# Binder Replacements at a Mixed Charged and Greasy Site on an ImmA/IrrE Family Metallo-endopeptidase

The site studied here posed a mixed chemical problem. A greasy patch lay among acidic and basic side chains, and a proline-containing loop ran along one edge. A binder therefore had to bury nonpolar surface without leaving charges unpaired. The target was an ImmA/IrrE family metallo-endopeptidase from Desulfovibrionaceae, and the binder was a nanobody. All structures and outcomes below were computed by a prediction model; none has been confirmed by experiment.

Target sequence: MHSCTPPQPTEKPKVEIENIALKIRNEFFQSDMPTSKKLAKMIERLNGKVLFLENTTRTESIEAENGKFTIFLPHGTSVVRDNFTIAHELGHYFLHLKDRVTGTCETISCNRGGSDRLEWEANWFAAELLMPKQEFGQKAKELQYNHEDLADYFGVSSAAARVRLKSLNLI

Starting binder sequence: QVQLQESGGGLVQPGGSLRLSCAASGDVLGIIIKGWYRQSPGKQRELVATIAVFGRTNHVYSVKGRFTISRENAKNAWYLQMNSLKPEDTGVYYCHAKSDKGAESWGQGTQVTVSS

Here is the predicted structure of the unmutated complex.
């Protein structure tokens, strides 16, 4: 009885991971609803669920099993932080777990604290899923690069919007 | 605009139970936080409980273990199950909704009276 091998990074270039995220966004996100509701509908369509950790000793994580998954969120966060955490864990699902739940491996998980590359890939996925490069750049121009207004528009934290502006060389 | 209507209030003896209901109509797609507040005589309105899109709940300390917020998304409704009621729970209970754009909506309030 062998345990599953740990999840491994895809080692794909950032742009390829971003293209994967954009395809997923185009399939699942519909216009004219809050980001949190778009994510909730996506999770439902994917047979996923969200549970909340009772204790802060565990980090946020995801566990995939037989065409399903569970995302574990920490206590004491906000709607916009939950959006990014969920998007990050979905990155793990699509990039690191989905194709590994086959054969002799029925349950696989990613906990925060994995390899740096695993976490970078999930963050690249999350950033593109929530703040796609083309749309974010256009909206940034419209909102005069105000990161608080961008955060409101995309349903992310002000800090996340500021990081995105910098990472895309828009400020 | 979102319109909210409460129901389920009334008179109950100490130790009893009530279930409050909130029905939402109008532009409900924007609602990301649903809640209950109450106002006791001579006091300011205070938060009782909230539930967010992913099901994260929060209850004020004084009602933890006695009150439970829940929802039925298909009906655009949420509820407050109130058990082990005390005279201190007496007040007007308001349902509340907050949108992703910061707008807040309130019901008209329903009276809850806990007395012998």
């Amino acid at each position: 009885m062998h345990s599953c091998t740990p999840p491994q990074p895809t080692e794909k270039p950032k742009v390829e991971i971003e293209n994967i995220a954009l395809k997923i966004r185009n399939e699942f996100f519909q216009s004219d609803m809050p980001t949190s509701k778009k994510l909730a509908k996506m999770i439902e369509r994917l047979n996923g669920k969200v549970l909340f950790l009772e204790n802060t000793t565990r980090t946020e994580s995801i566990e995939a099993e037989n065409g399903k998954f569970t995302i574990f969120l920490p206590h004491g966060t906000s709607v916009v932080r939950d959006n990014f955490t969920i998007a990050h864990e979905l990155g793990h699902y699509f990039l690191h777990l989905k194709d590994r739940v086959t054969g002799t491996c029925e349950t696989i998980s990613c906990n925060r604290g994995g390899s740096d590359r695993l976490e970078w890939e999930a963050n690249w996925f999350a950033a593109e899923l929530l703040m796609p490069k083309q749309e974010f750049g256009q909206k940034a121009k419209e909102l005069q690069y105000n990161h608080e207004d961008l955060a409101d528009y995309f349903g992310v934290s002000s800090a996340a919007a500021r990081v995105r502006l910098k990472s895309l060389n828009l400020i | 605009q979102v319109q909210l209507q409460e129901s389920g209030g009334g008179l109950v003896q100490p130790g009893g139970s009530l279930r409050l209901s909130c029905a939402a109509s109008g532009d409900v797609l924007g609602i990301i936080i649903k809640g209950w507040y109450r106002q006791s005589p001579g006091k300011q309105r205070e938060l009782v409980a909230t539930i967010a899109v992913f099901g994260r709940t929060n209850h004020v300390y004084s009602v933890k273990g006695r009150f439970t917020i829940s929802r039925e998304n298909a009906k655009n409704a949420w509820y407050l199950q109130m058990n082990s009621l005390k005279p201190e729970d007496t007040g007007v209970y308001y349902c509340h909704a907050k949108s992703d754009k910061g707008a807040e909506s309130w019901g008209q309030g329903t009276q809850v009276t806990v007395s012998s």

Residues are numbered sequentially along each chain, so binder positions may differ from antibody numbering schemes. In the starting model, binder Phe54 sat on the greasy patch formed by target Leu39, Ala40, Val50 and Ile86. Binder Arg56 paired with target Asp82, and the first binder loop lay along target Pro34 and Lys37. Each step below was compared with the baseline, the best design so far.

## 1. V28K, L29S and D100E

Val28 and Leu29, in the first binder loop, each made a backbone hydrogen bond to target Lys37. Asp100, in the third loop, rested against target Pro34. The model suggests that V28K, L29S and D100E together left affinity for the target far lower than before. The baseline remained the starting design. The variant had no reliably predicted placement, so its contacts could not be read. Like charge between Lys28 and target Lys37 may have contributed, but the three replacements were not separated.

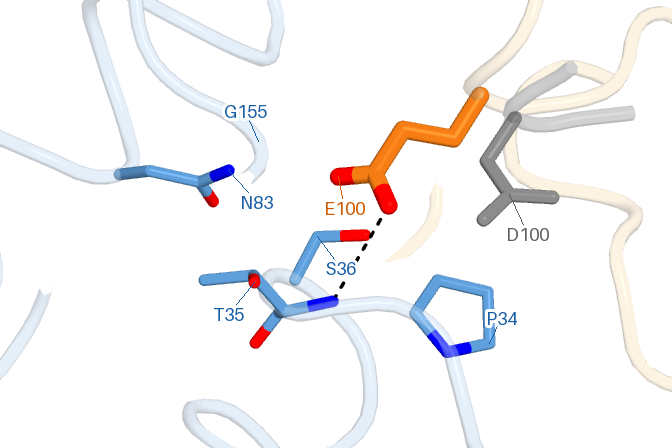
Close-up of D100E, with the old side chain in gray, the new one in orange and target residues, including Pro34 and Ser36, in blue. Throughout, dashed lines are the polar contacts of just the one model drawn; the text counts only contacts that most of the models share.

## 2. G30Y and A103R

Gly30, in the first loop, made only slight contact with target Pro34 and Lys37. Ala103, in the third loop, had no steady target contact. So, the G30Y and A103R variant versus the baseline: the variant was predicted to bind tighter. Both replacements were carried forward. The Tyr30 side chain hydrogen-bonded to the backbone of target Asp32 and lay against Pro34, while Arg103 still had no steady contact. The gain probably owed something to the tyrosine's larger aromatic surface, though the pair was not tested separately.

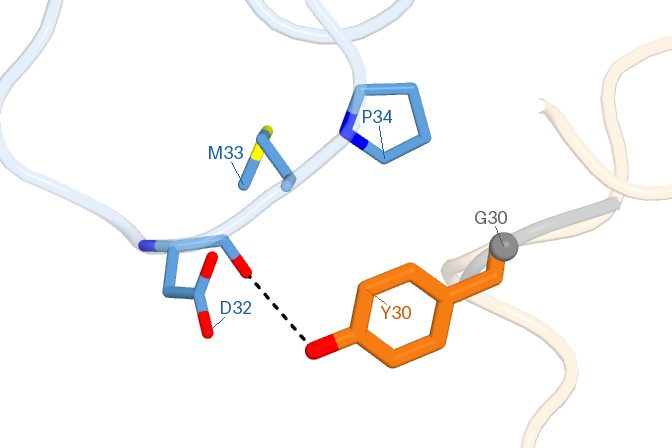
Close-up of G30Y near target Asp32, Met33 and Pro34.

## 3. A52E and T57G

Ala52, in the second loop, lightly met target Val79, and Thr57 had no steady contact. In the A52E and T57G variant, the predicted interaction with the target was weakened. The baseline kept Ala52 and Thr57. Glu52 gained contact with Val79 but came close to target Asp82, and Gly57 only grazed His75. Binder Phe54 gained contact with target Phe52, while the Arg56 side chain exchanged a hydrogen bond to the backbone of Pro74 for one to the backbone of Thr77. Repulsion between Glu52 and Asp82 is a likely cause.

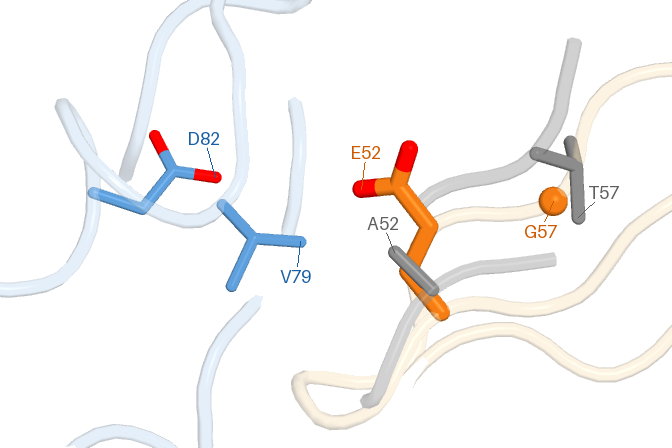
Close-up of A52E and T57G, with target Val79 and Asp82.

## 4. L29R and F54L

Leu29 touched target Met33 and kept its backbone hydrogen bond to Lys37. Phe54 covered Ser36, Leu39, Ala40, Asp82 and Ile86. After L29R and F54L, the binder was predicted to hold on to the target more tightly than the baseline did. Both replacements joined the baseline. Arg29 retained the backbone bond but lost the Met33 contact, and Leu54 reached only Ala40 and Ile86. These contacts do not explain the gain.

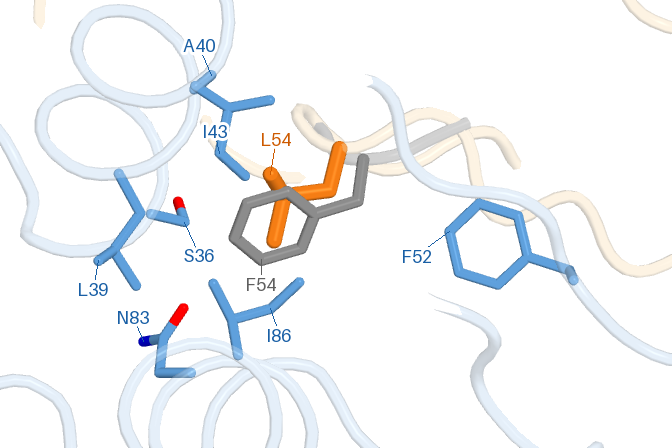
Close-up of F54L, with target residues including Leu39, Ala40 and Ile86.

## 5. G55H and R56Y

Gly55 lightly touched target Phe52. Its neighbor Arg56 lay against Phe52, hydrogen-bonded to Thr77 and to the backbone of Pro74, and formed a salt bridge with Asp82. Against the target, the G55H and R56Y form was predicted to perform far worse than the baseline, which therefore kept Gly55 and Arg56. His55 settled on Phe52, but Tyr56 moved to Lys49 and Leu51. Ile32, Leu54 and Lys101 gained contacts with Val79, Phe52 and the backbone of Asp152 respectively, while Val28 lost its bond to Lys37. Tyrosine lacks the positive charge needed to pair with Asp82, a probable reason for the drop.

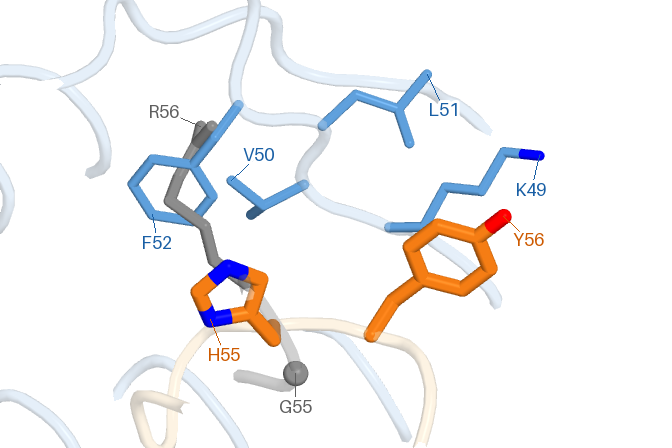
Close-up of R56Y and G55H, with the old binder laid onto the new pose and target Lys49, Val50, Leu51 and Phe52 shown.

## 6. V28T and A52D

Val28 offered its backbone to target Lys37, and Ala52 lightly met Val79. If V28T and A52D were applied to the binder, binding was predicted to stay about flat. Neither was adopted. Thr28 kept the backbone bond, and Asp52 made the same slight contact as alanine. Elsewhere, Leu54 gained Phe52, Arg56 gained His75, and the Thr57 backbone bonded to His75. Against this, Ile33 lost Val79 and Arg56 lost the Pro74 backbone. These gains and losses may have offset one another.

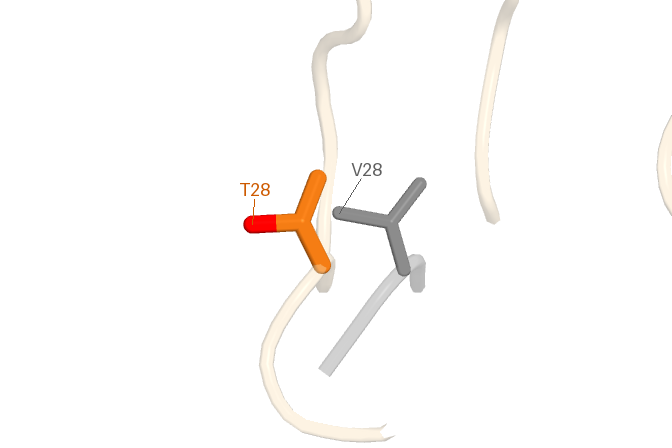
Close-up of V28T, where no target residue is close enough to be drawn.

## 7. V28T and S99T

Val28 again supplied its backbone bond to Lys37, and Ser99, in the third loop, had no steady contact. The model suggests that V28T and S99T left affinity for the target about where it was. The baseline did not change. Thr28 preserved the bond, and Thr99 also lacked steady contact. Both replacements are small, which fits the lack of effect.

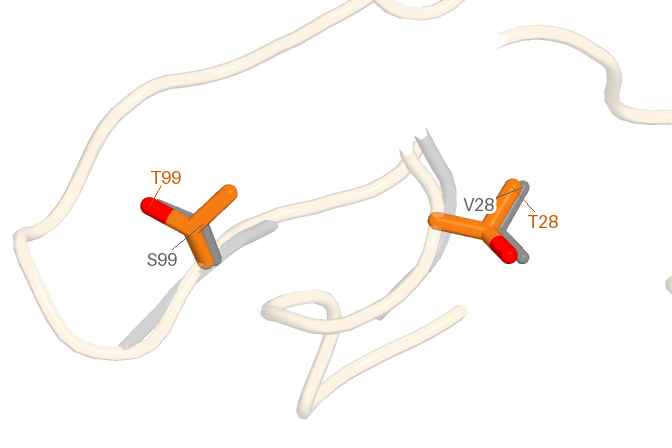
Close-up of V28T and S99T, where no target residue is close enough to be drawn.

## 8. A52D, L54F and S99T

Ala52 lightly met Val79, Leu54 covered Ala40 and Ile86, and Ser99 had no steady contact. So, the A52D, L54F and S99T variant versus the baseline: the variant was predicted to bind tighter. All three replacements were carried forward. Phe54 now covered Ser36, Leu39, Ala40, Phe52, Val79, Asp82 and Ile86, and Asp52 sat more firmly against Val79. Arg56 gained contact with His75 and with the backbone of Thr77 but lost the Pro74 backbone. The Thr57 backbone bonded to His75, and Ile33 lost Val79. The broader phenylalanine surface probably helped, though its share was not isolated.

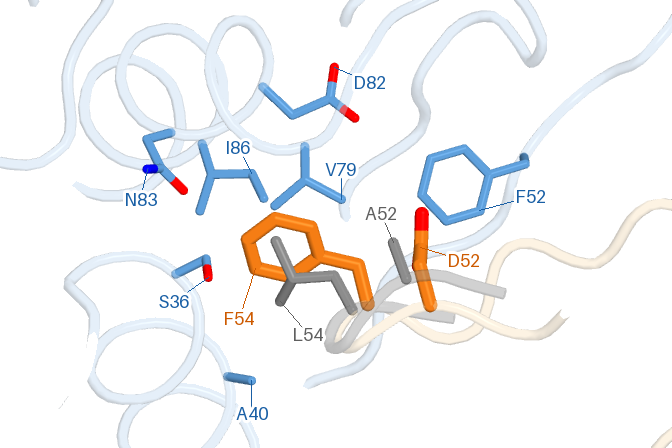
Close-up of L54F and A52D, with target residues including Ala40, Phe52, Val79 and Ile86.

## 9. Y30P and F54M

Tyr30 hydrogen-bonded to target Asp32 and lay against Asp32 and Pro34. Phe54 covered the broad patch just described. In the Y30P and F54M variant, the predicted interaction with the target was weakened, so Tyr30 and Phe54 stayed in the baseline. Pro30 only grazed Pro34 and Lys37. Met54 kept Leu39, Ala40, Phe52 and Ile86 but lost Ser36, Val79 and Asp82. The loss of two aromatic side chains is a likely shared cause.

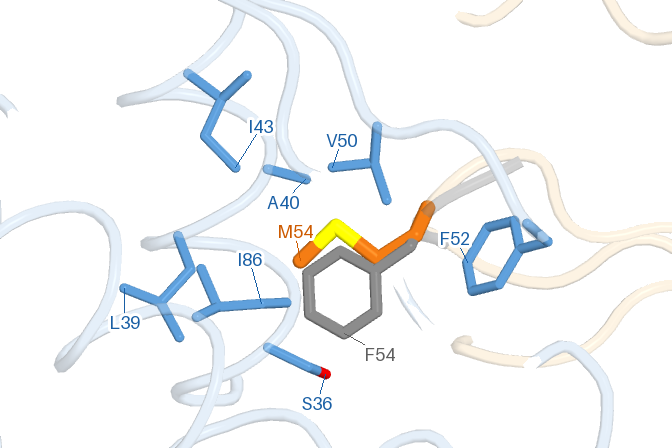
Close-up of F54M, with target residues including Leu39, Ala40, Phe52 and Ile86.

## 10. D52V and N58Q

Asp52 rested on target Val79, and Asn58 lightly touched His75. After D52V and N58Q, the binder was predicted to hold on to the target far more loosely than the baseline did. The baseline was retained. Val52 made only slight contact with Val79, and Gln58 had none that was steady. Phe54 also lost Val79, and the Thr57 backbone lost His75. These modest changes do not fully explain so large a drop.

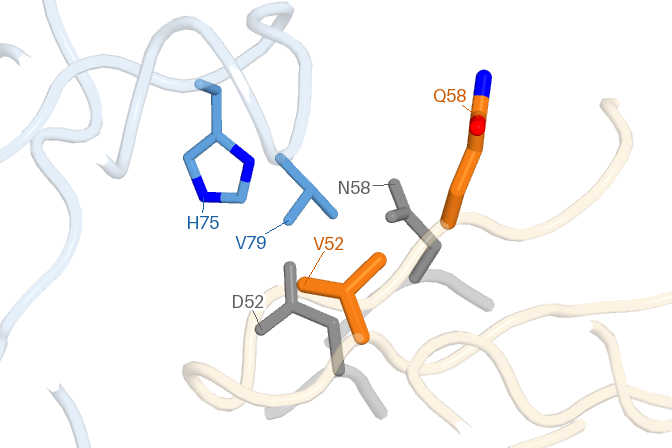
Close-up of D52V and N58Q, with target His75 and Val79.

## 11. R56A and D100S

Arg56 touched Phe52 and His75, hydrogen-bonded to Thr77 and its backbone, and paired with Asp82. Asp100 rested against Pro34. Against the target, the R56A and D100S form was predicted to perform far worse than the baseline, which kept both original residues. No dependable placement emerged, so new contacts could not be assigned. Alanine cannot form the salt bridge to Asp82, a plausible contributor.

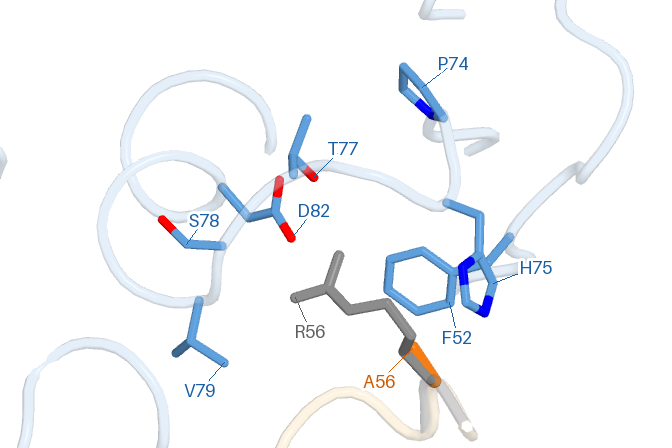
Close-up of R56A, laid onto the earlier design's pose, with target residues including Phe52, Thr77 and Asp82.

## 12. G55Q and D100S

Gly55 lightly touched Phe52, and Asp100 lay against Pro34. If G55Q and D100S were applied to the binder, binding was predicted to go down by a large margin. The baseline stood. Gln55 and Ser100 reproduced the contacts of the residues they replaced, so the contacts do not explain the result.

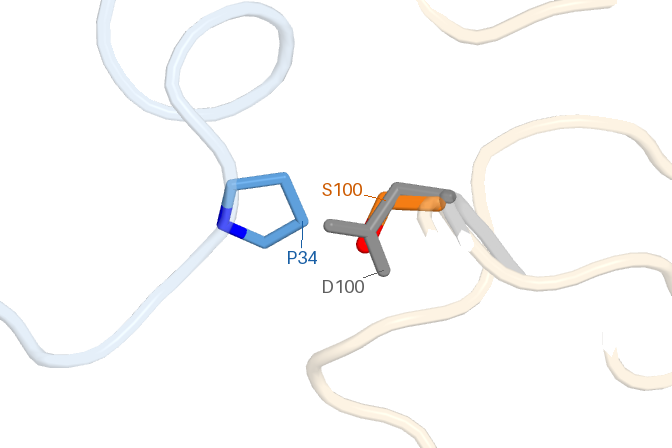
Close-up of D100S beside target Pro34.

## 13. Y30L, I32V and G55S

Tyr30 bonded to Asp32 and covered Asp32 and Pro34. Ile32 also rested against Pro34, and Gly55 lightly touched Phe52. The model suggests that Y30L, I32V and G55S left affinity for the target lower than before, and none was adopted. Leu30 kept only Pro34, while Val32 and Ser55 preserved the earlier contacts. Nearby, Arg29 exchanged its salt bridge with Asp32 for a hydrogen bond to that residue's backbone. Nonpolar leucine cannot replace tyrosine's side-chain hydrogen bond, which may account for part of the loss.

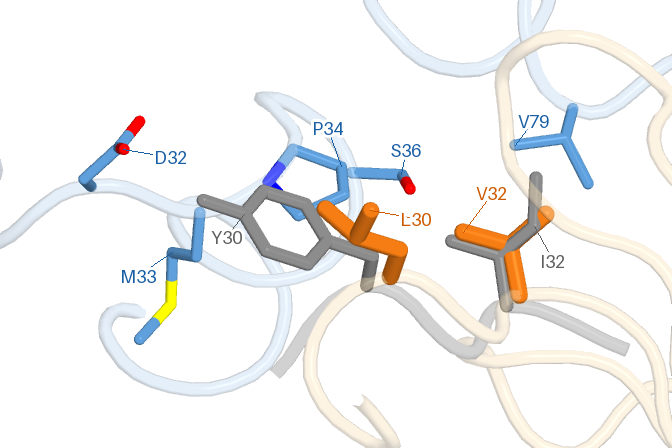
Close-up of Y30L and I32V, with target residues including Asp32, Pro34 and Val79.

## 14. F54I, N58T and K101H

Phe54 covered the greasy patch and its rim, and Asn58 lightly touched His75. Lys101, in the third loop, formed a salt bridge with Asp152 and a hydrogen bond to its backbone. So, the F54I, N58T and K101H variant versus the baseline: the variant was predicted to bind far more weakly. The baseline was unchanged. Ile54 kept only Ala40, Phe52 and Ile86, Thr58 had no steady contact, and His101 only skimmed Asp152. Asp52 also lost Val79. Isoleucine's smaller surface and the lost lysine salt bridge may both have contributed.

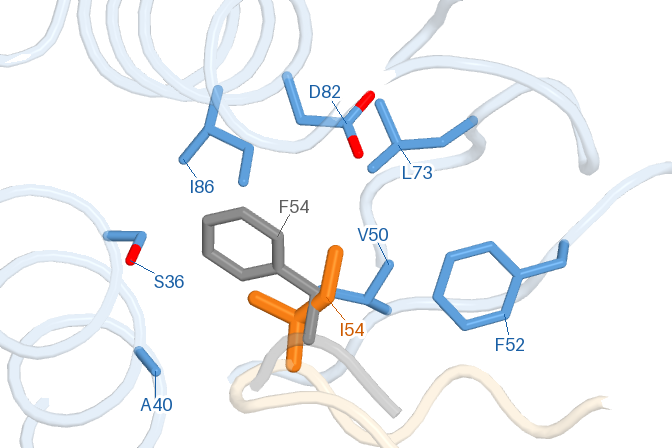
Close-up of F54I, with target residues including Ala40, Phe52, Asp82 and Ile86.

## 15. I32N and V53W

Ile32 rested against Pro34, and Val53, in the second loop, against Ser36 and Lys37. In the I32N and V53W variant, the predicted interaction with the target was greatly weakened. The baseline kept Ile32 and Val53. The model gave no trustworthy placement from which to read new contacts. Polar asparagine is a poorer match for Pro34 than isoleucine, and this may have mattered.

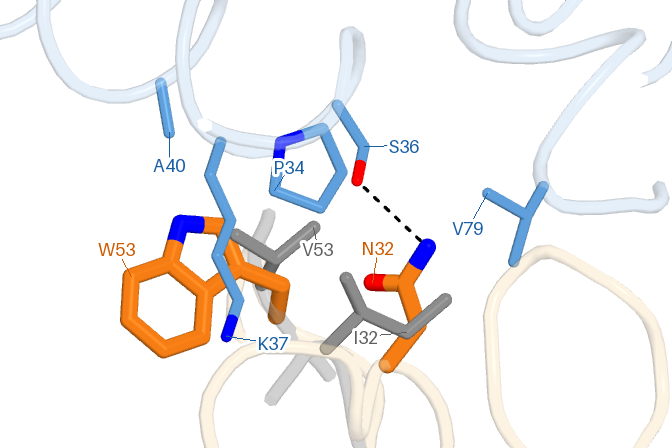
Close-up of V53W and I32N, with target residues including Pro34, Ser36 and Lys37.

## The best design

The design reached in step 8 remained the best, and it was predicted to bind far better than the starting design. It differs from the start by L29R, G30Y, A52D, S99T and A103R, with Phe54 restored.

Final binder sequence: QVQLQESGGGLVQPGGSLRLSCAASGDVRYIIIKGWYRQSPGKQRELVATIDVFGRTNHVYSVKGRFTISRENAKNAWYLQMNSLKPEDTGVYYCHAKTDKGRESWGQGTQVTVSS

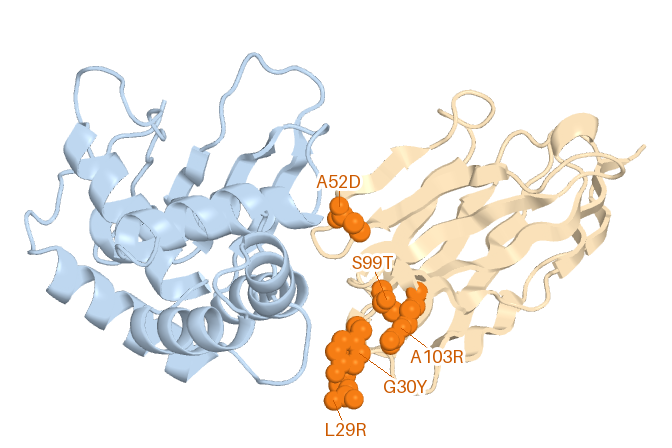
The whole final complex, with the target in pale blue, the binder in pale orange and the side chains that differ from the start as orange spheres.

## What this target wants from a binder

The predictions favor a second loop built around Arg56 and Phe54. Arg56 supplies a positive charge for target Asp82, and both variants without it fell far behind, though each carried another replacement. Position 54 favors a broad aromatic side chain over the greasy patch. Leucine appeared in one improved pair, but the return to phenylalanine came with a further gain, and methionine and isoleucine appeared only in weaker combinations.

In the first loop, Tyr30 suits Asp32 and Pro34 better than the proline or leucine variants did. Arg29 can pair with Asp32, and Ile32 offers Pro34 a nonpolar surface. Position 28 tolerated threonine, as its contact with Lys37 comes from the backbone. In the third loop, Lys101 matches the negative charge of Asp152.

Some preferences are less well explained. Asp52 is favored over glutamate, which approached Asp82, and over valine. Asp100 and Gly55 are best left alone, since every variant that changed either was predicted to be weaker, always alongside other replacements. Val53 is also best kept, on the evidence of one combined test. Thr99 and Arg103 came with improved designs but made no steady contact, so they earn no separate credit.

The predictions therefore advise against removing the positive charges facing Asp82 and Asp152, shrinking the side chain at position 54, or placing glutamate near Asp82.